# Side-chain substitutions in a minibinder against an actinomycete acyltransferase

The target was 1-acyl-sn-glycerol-3-phosphate acyltransferase from Actinomycetes, possibly a single domain of it, and the binder had 64 residues.

Target sequence: MEHVPRSGPVIIVANHISHADPLVCAHFVYEAGRWPQFLAKASLFRVPVLGWLLHKVKQIPVERGSVDAARSLEVMSAALRDNGTIIIYPEGTITREPNLWPMRGKTGAARLALATGAPIIPVVMWGPQNMFDARRAKLRLRPRIPVTVVAGPPIDMSRWSGVTLTKAVLGEVTDEIMLRLRDMLAEIRGETPPPLWNRPTQQPVAESGAGA

Starting binder sequence: MKIKIEKKKLKKGYFVLRYDFDFDEKSRKKSSSEKEFEIAIYLAGREGDPKFYLLLLAIYLAFQ

Backbone model:
Amino acid sequence: MEHVPRSGPVIIVANHISHADPLVCAHFVYEAGRWPQFLAKASLFRVPVLGWLLHKVKQIPVERGSVDAARSLEVMSAALRDNGTIIIYPEGTITREPNLWPMRGKTGAARLALATGAPIIPVVMWGPQNMFDARRAKLRLRPRIPVTVVAGPPIDMSRWSGVTLTKAVLGEVTDEIMLRLRDMLAEIRGETPPPLWNRPTQQPVAESGAGA
Amino acid sequence: MKIKIEKKKLKKGYFVLRYDFDFDEKSRKKSSSEKEFEIAIYLAGREGDPKFYLLLLAIYLAFQ
């Protein structure tokens, strides 16, 4: 059976390795029979024309911070109550692991799943990182860029049924998500996966903090 | 650009799509943003759904 349900609320968690990922993932989800809904900065919904467009195509506005996190959770929960398909990159950014393996994730997807009971479907992508490789393009007369997208079985949430939402529980669920993405990616790559990569301590030079 | 898509099932019943993105000579030399736009247009064009065109355009613009 297809692992992306055709009806009911769904949370999709995906690895992130290329700027092309959302375009290909959106097509994959659409082909699975569902309307893809990504998280986008709430400020973009206030930009003329773009904000109207994002609203029209039912994308999800999210804010950062603890107060804003509660509001973002409510917006996402409402979308799921409307049988939505929310796509989350738990890493919050393109992976910084040097060989594009998953790094430890943020807890937003875990929090949403535990709060709503919506199933979590892992989706793994490999190949789009090669679309923008200037060396590959230079060396090939007609470069073909293969991309593989795989949806796996739902993450088993039964051991957290009825459990109080604590920081420790959120971490456990998040690690289970990232390990599943890692193991699915390992199967596609045909490689023994490394342990989940730890984020380095944040440096004074700021990178955009747009993570979930 | 041409895109070939194959639907496959893996041993455990996993839903798999394989895409082959065939960038022609002119497309190979385009910037990353131009390539992303081309990907969006060609993926949306396969479906023939105006709302899906709008979705991929929105995604392209939002992630620039």
């Amino acid at each position: 059976m297809e692992h992306v349900p055709r009806s009911g609320p769904v949370i999709i968690v995906a690895n992130h390795i290329s700027h092309a990922d959302p375009l290909v993932c959106a097509h994959f989800v659409y082909e699975a029979g569902r309307w893809p809904q990504f998280l986008a900065k709430a400020s973009l919904f206030r930009v003329p024309v773009l904000g109207w467009l994002l609203h029209k195509v039912k994308q999800i506005p999210v804010e950062r911070g603890s107060v804003d996190a509660a509001r973002s959770l409510e917006v996402m929960s409402a979308a799921l109550r409307d049988n939505g398909t929310i796509i989350i990159y738990p890493e919050g950014t393109i992976t910084r692991e040097p060989n594009l393996w998953p790094m430890r994730g943020k807890t937003g997807a875990a929090r949403l799943a535990l709060a709503t009971g919506a199933p979590i479907i892992p989706v793994v992508m490999w190949g789009p990182q090669n679309m923008f490789d200037a060396r590959r393009a230079k060396l090939r007369l007609r470069p073909r860029i293969p991309v593989t997208v795989v949806a796996g079985p739902p993450i088993d949430m039964s051991r957290w049924s009825g459990v109080t939402l604590t920081k420790a529980v959120l971490g456990e669920v998040t690690d289970e998500i990232m390990l599943r993405l890692r193991d699915m990616l390992a199967e596609i790559r045909g490689e023994t996966p490394p342990p989940l990569w730890n984020r380095p301590t944040q440096q004074p030079v700021a990178e955009s903090g747009a993570g979930a | 650009m041409k895109i070939k898509i194959e639907k496959k099932k893996l041993k455990k019943g996993y839903f798999v799509l394989r895409y082959d993105f065939d960038f022609d000579e002119k497309s190979r030399k385009k910037s990353s943003s131009e390539k992303e736009f081309e990907i969006a247009i060609y993926l949306a064009g396969r479906e023939g759904d105006p709302k899906f065109y709008l979705l991929l355009l929105a995604i392209y613009l939002a992630f620039q």

The binder's second strand paired with the target strand running from Arg144 to Ala151. Its second helix lay against target Leu23, Met131 and Phe132, and its third reached from target Pro22 and Trp35 to Leu50 and Leu53.

All structures and binding outcomes described here were computed, not measured. Each mutant was made from, and compared with, the incumbent, the best design up to that point.

## Asp22→Lys and Ser32→Ala

This pair left predicted binding essentially unchanged. On the binder's second strand, Asp22 had rested against target Arg144, whereas lysine only grazed it and Pro143. In the second helix, Ala32 kept serine's contact with target Phe132. Neither substitution was retained.

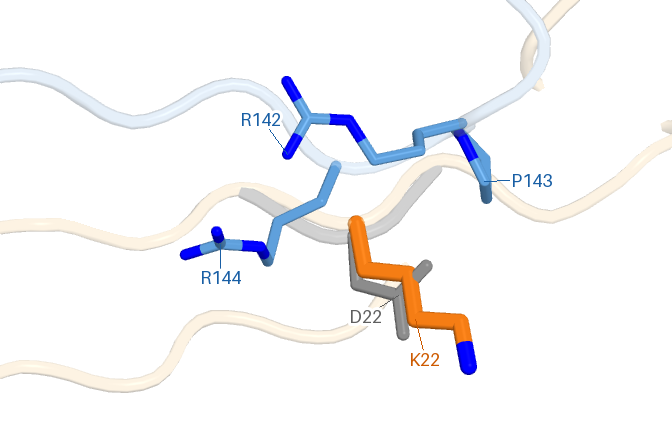
Asp22→Lys near target Arg142, Pro143 and Arg144, with the old side chain gray, the new one orange and target residues blue, as in all close-ups. These views use one predicted model apiece and draw its polar contacts as dashes; the text counts only contacts that most of the models share.

## Asp49→Trp

The modelled interface deteriorated sharply. Asp49, in the loop before the binder's third helix, had packed against target Tyr30 and hydrogen-bonded to it. The mutant could not be placed reliably, but a bulky indole is plausibly a poor replacement for a small hydrogen-bond acceptor.

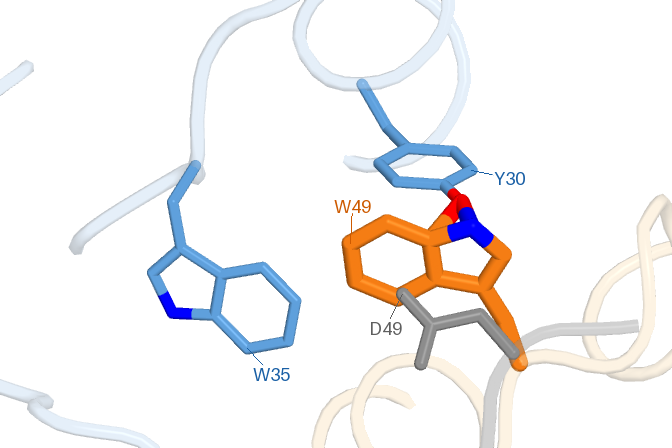
Asp49→Trp beside target Tyr30 and Trp35.

## Ile39→Phe and Leu61→Asn

This mutant came out behind in the prediction. In the binder's second helix, Phe39 kept isoleucine's contacts with target Leu23 and Met131 and added Val24, while binder Leu43 lost Val24. In the third helix, Asn61 scarcely reached target Leu50, against which leucine had packed. Crowding at one site or lost hydrophobic contact at the other could have been responsible.

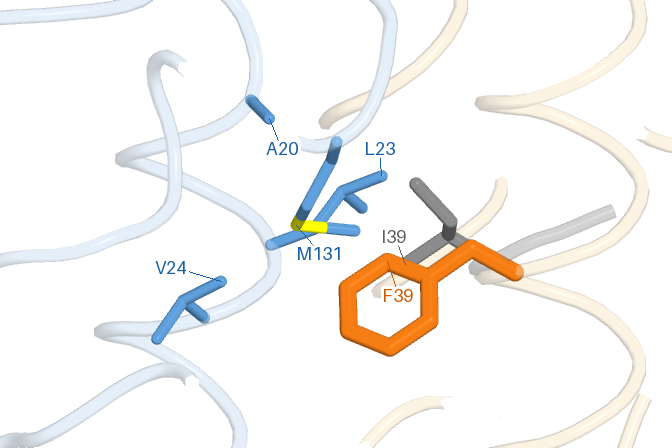
Ile39→Phe among target Ala20, Leu23, Val24 and Met131.

## Val16→Ala and Glu36→Leu

The pair was computed to be strongly unfavorable, and no dependable complex emerged. Val16, on the binder's pairing strand, had touched target Val150, and helical Glu36 had touched target Phe132. Alanine offers less surface and suits strands less well than valine, although the two substitutions could not be judged separately.

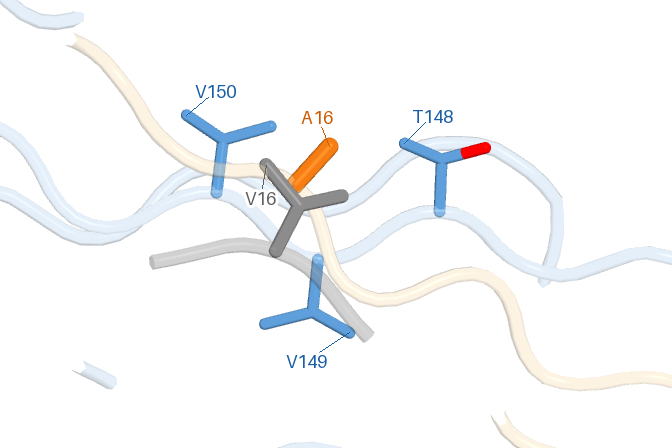
Val16→Ala opposite target Thr148, Val149 and Val150.

## Leu61→Gln

The predicted effect was strongly negative, with the binder's position left uncertain. Leucine's contact with target Leu50 had been purely hydrophobic. Together with the earlier asparagine mutant, this suggested that a polar amide is ill suited to that surface.

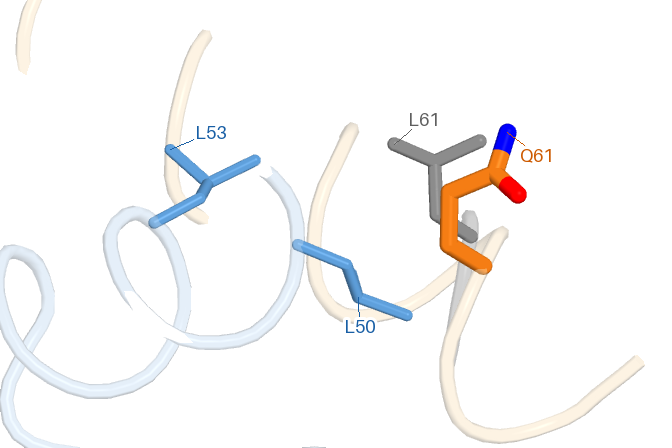
Leu61→Gln near target Leu50 and Leu53.

## Phe23→Gly

This mutant was predicted to bind much more weakly. Phe23, in the loop after the binder's pairing strand, had covered target Met131 and Ile145. Glycine made a backbone hydrogen bond to target Pro143 but lost both packing contacts, and binder Leu43 parted from target Val24. The bond apparently could not compensate for uncovering hydrophobic surface.

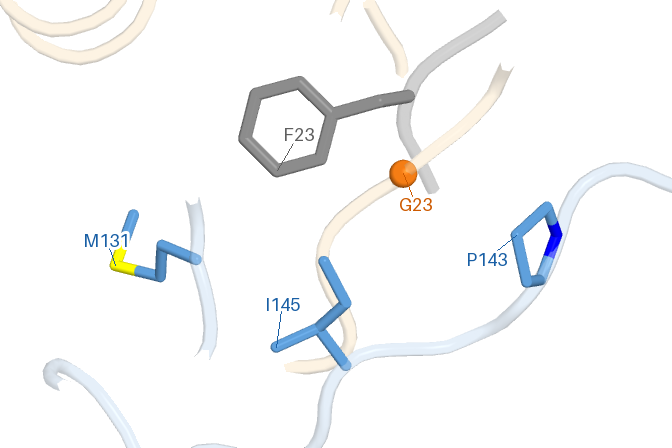
Phe23→Gly beside target Met131, Pro143 and Ile145.

## Asp49→Tyr

The mutant came out far behind in the prediction and, like the tryptophan variant, had no trustworthy placement. Tyrosine can form hydrogen bonds, but its hydroxyl lies much farther from the backbone than aspartate's carboxylate, so it probably could not reproduce the bond to target Tyr30.

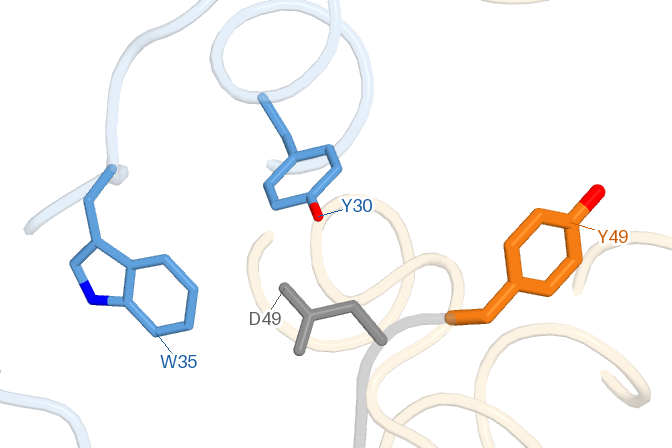
Asp49→Tyr near target Tyr30 and Trp35, with the mutant superimposed on the earlier design's pose.

## Lys35→Ile

The modelled interface improved. Lys35, in the binder's second helix, had lain against target Phe132. Isoleucine kept that contact and also reached target Leu139, although binder Leu56 lost touch with target Leu23. A branched hydrocarbon probably suited this nonpolar patch better than a flexible, charged chain. This mutant became the incumbent.

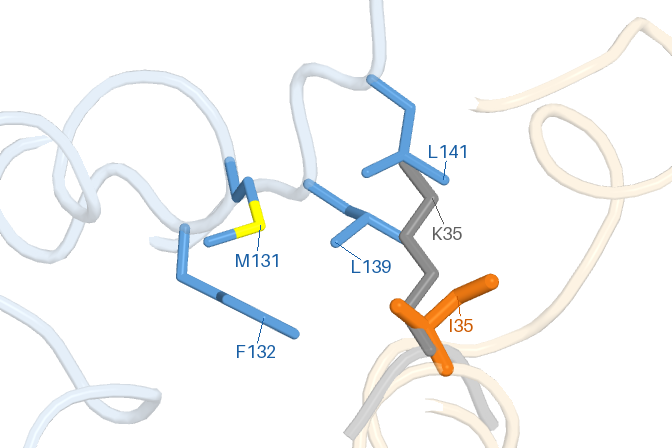
Lys35→Ile among target Met131, Phe132, Leu139 and Leu141.

## Val16→Ile and Tyr19→Trp

These substitutions on the binder's pairing strand were computed to be highly unfavorable. Ile16 added target Thr148 to the existing Val150 contact. Trp19 kept tyrosine's packing and its hydrogen bond to target His27, but pressed against target Phe28 instead of bonding to its backbone. Losing that hydroxyl bond may have outweighed the extra packing, though neither substitution was tested alone.

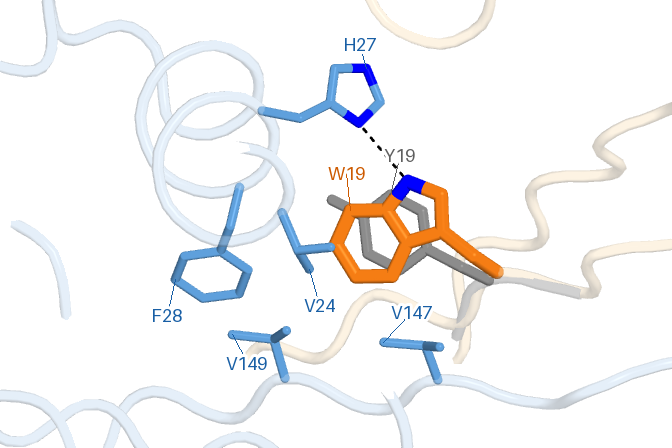
Tyr19→Trp among target Val24, His27, Phe28, Val147 and Val149.

## Ile5→Leu and Ala40→Gln

The predicted effect was severely negative, and the complex could not be modelled with confidence. Ile5, on the binder's first strand, had only brushed target His27, while Ala40, in the second helix, had sat against target Leu23. Glutamine may have been too long and polar for that space, but a contribution from Leu5 could not be excluded.

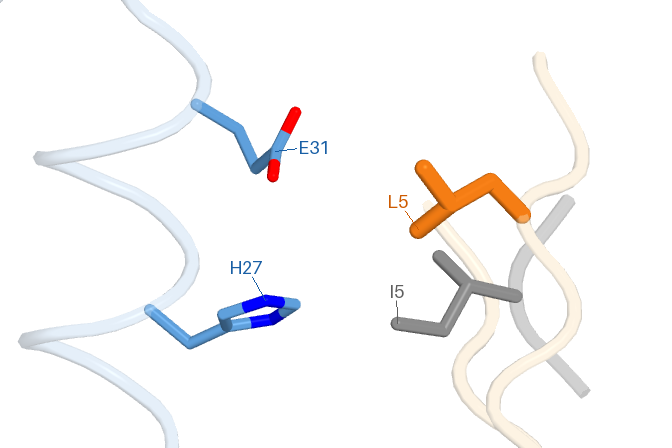
Ile5→Leu near target His27 and Glu31.

## Phe21→Ile and Asp49→Ile

This mutant fell far behind in the prediction, with no reliable binding arrangement. Phe21, on the binder's pairing strand, had bridged target Met131 and Val147, a span isoleucine might not cover. Ile49 had no side-chain group able to hydrogen-bond to target Tyr30. Either change could have done the damage.

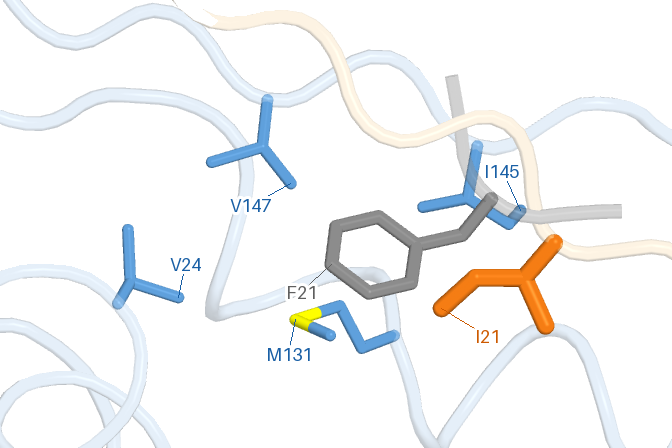
Phe21→Ile among target Val24, Met131, Ile145 and Val147.

## Lys7→Arg and Ile59→Thr

This mutant was predicted to bind more tightly. On the binder's first strand, Lys7 had lacked a stable partner, whereas arginine hydrogen-bonded to target His3, which lost its bond to the backbone of binder Gly13. In the third helix, the smaller, still branched Thr59 kept isoleucine's contacts with target Pro22, Leu23 and Phe38.

Nearby, binder Phe52 gained target Trp35 and binder Phe63 gained target Phe38. The gain may have come from arginine's reach, a closer-seated helix, or both. The pair was carried forward in the new incumbent.

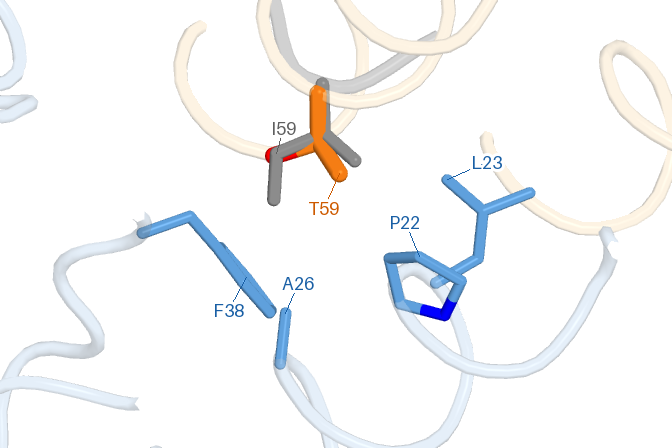
Ile59→Thr among target Pro22, Leu23, Ala26 and Phe38.

## Phe52→Pro

The modelled interface deteriorated greatly. Phe52, early in the binder's third helix, had nestled among target Ala26, His27, Tyr30 and Trp35, and proline retained only Tyr30. Binder Glu47 also lost its packing against target His27. Removing the aromatic ring probably left a gap, and proline may have distorted the helix.

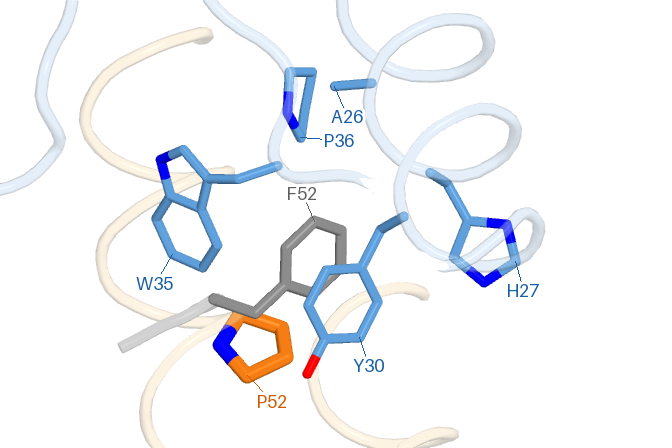
Phe52→Pro beside target Ala26, His27, Tyr30, Trp35 and Pro36.

## Tyr14→Thr and Phe21→Leu

Predicted binding was much weaker. In the loop before the binder's pairing strand, Thr14 kept target Val150 but lost tyrosine's contacts with Gly152 and Pro153. Leu21 touched target Ile145 in place of Met131 and Val147, and the backbone bond to Ile145 disappeared. Binder Lys11 also lost a salt bridge to target Glu187. Both rings may have helped hold the strand in place, but their contributions were not separated.

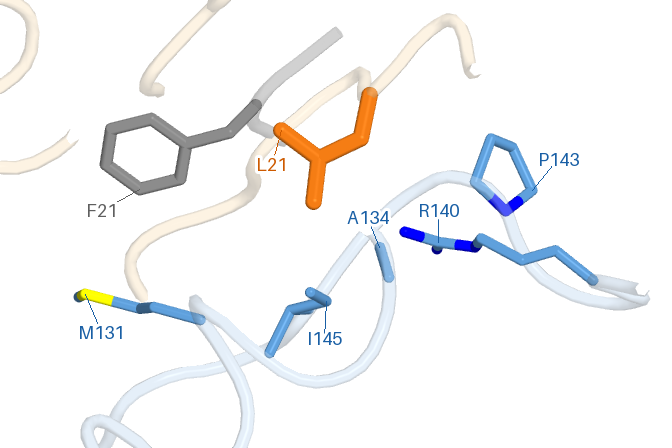
Phe21→Leu near target Met131, Pro143 and Ile145, with the old binder superimposed on the new pose.

## Asp22→Glu

The predicted effect was neutral. In this incumbent, binder Asp22 only skimmed target Pro143 and Arg144. The longer glutamate packed against Arg144, while binder Phe23 lost target Met131. As with lysine earlier, the position seemed to matter little, and aspartate stayed.

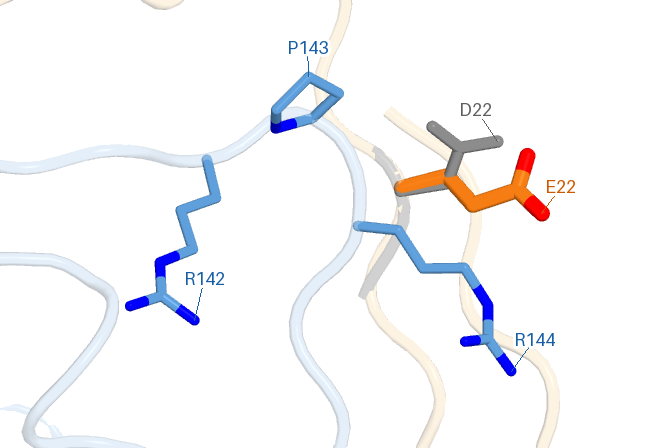
Asp22→Glu near target Arg142, Pro143 and Arg144.

## Ser32→Gln

This mutant came out about level in the prediction. Glutamine touched target Phe132, as serine and alanine had. Binder Ile39 gained contact with Phe132, but binder Asp20 lost its salt bridge to target Arg144. These shifts may have offset each other, and the incumbent stood.

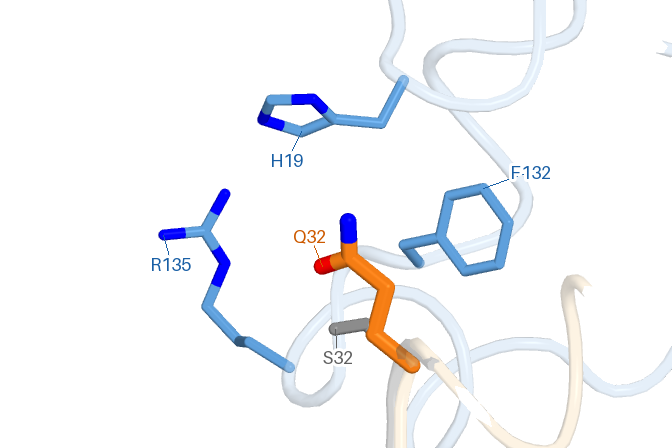
Ser32→Gln near target His19, Phe132 and Arg135.

## The resulting design and what the target favors

The best design carried Lys7→Arg, Lys35→Ile and Ile59→Thr. It came out far ahead of the starting binder in the prediction, with a confidently modelled interface.

Final binder sequence: MKIKIERKKLKKGYFVLRYDFDFDEKSRKKSSSEIEFEIAIYLAGREGDPKFYLLLLATYLAFQ

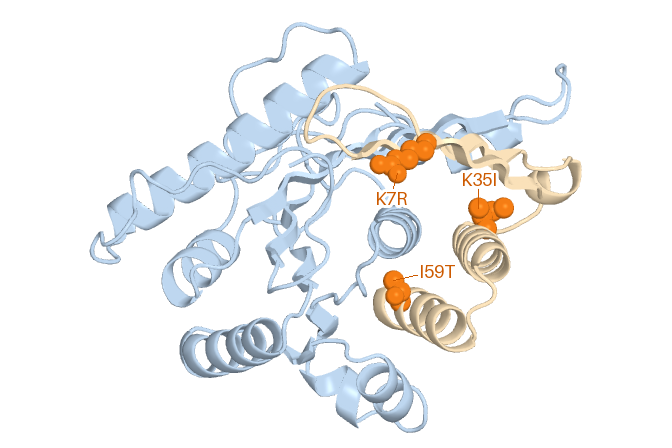
The final complex, with the target pale blue, the binder pale orange and side chains that differ from the start shown as orange spheres.

The predictions favored a binder strand paired with the target's backbone from Ile145 to Ala151 and lined with aromatic side chains. Binder Phe23, covering target Met131 and Ile145, had the clearest support. Support for binder Tyr14, Val16, Tyr19 and Phe21 came only from double mutants.

In the binder's helices, the predictions favored hydrophobic packing: Ile35 against target Phe132, Phe52 between target His27 and Trp35, and Leu61 against target Leu50. Less certainly, they favored a small residue at binder position 40. Polar groups suited particular partners, notably binder Asp49 with target Tyr30 and binder Arg7 with target His3, though Arg7 was favored only in combination with Thr59.

Binder positions 22 and 32 tolerated the changes tried without benefit. The substitutions to avoid, as predicted, were bulky or nonpolar residues at binder position 49, amides at 61, glycine at 23 and proline at 52.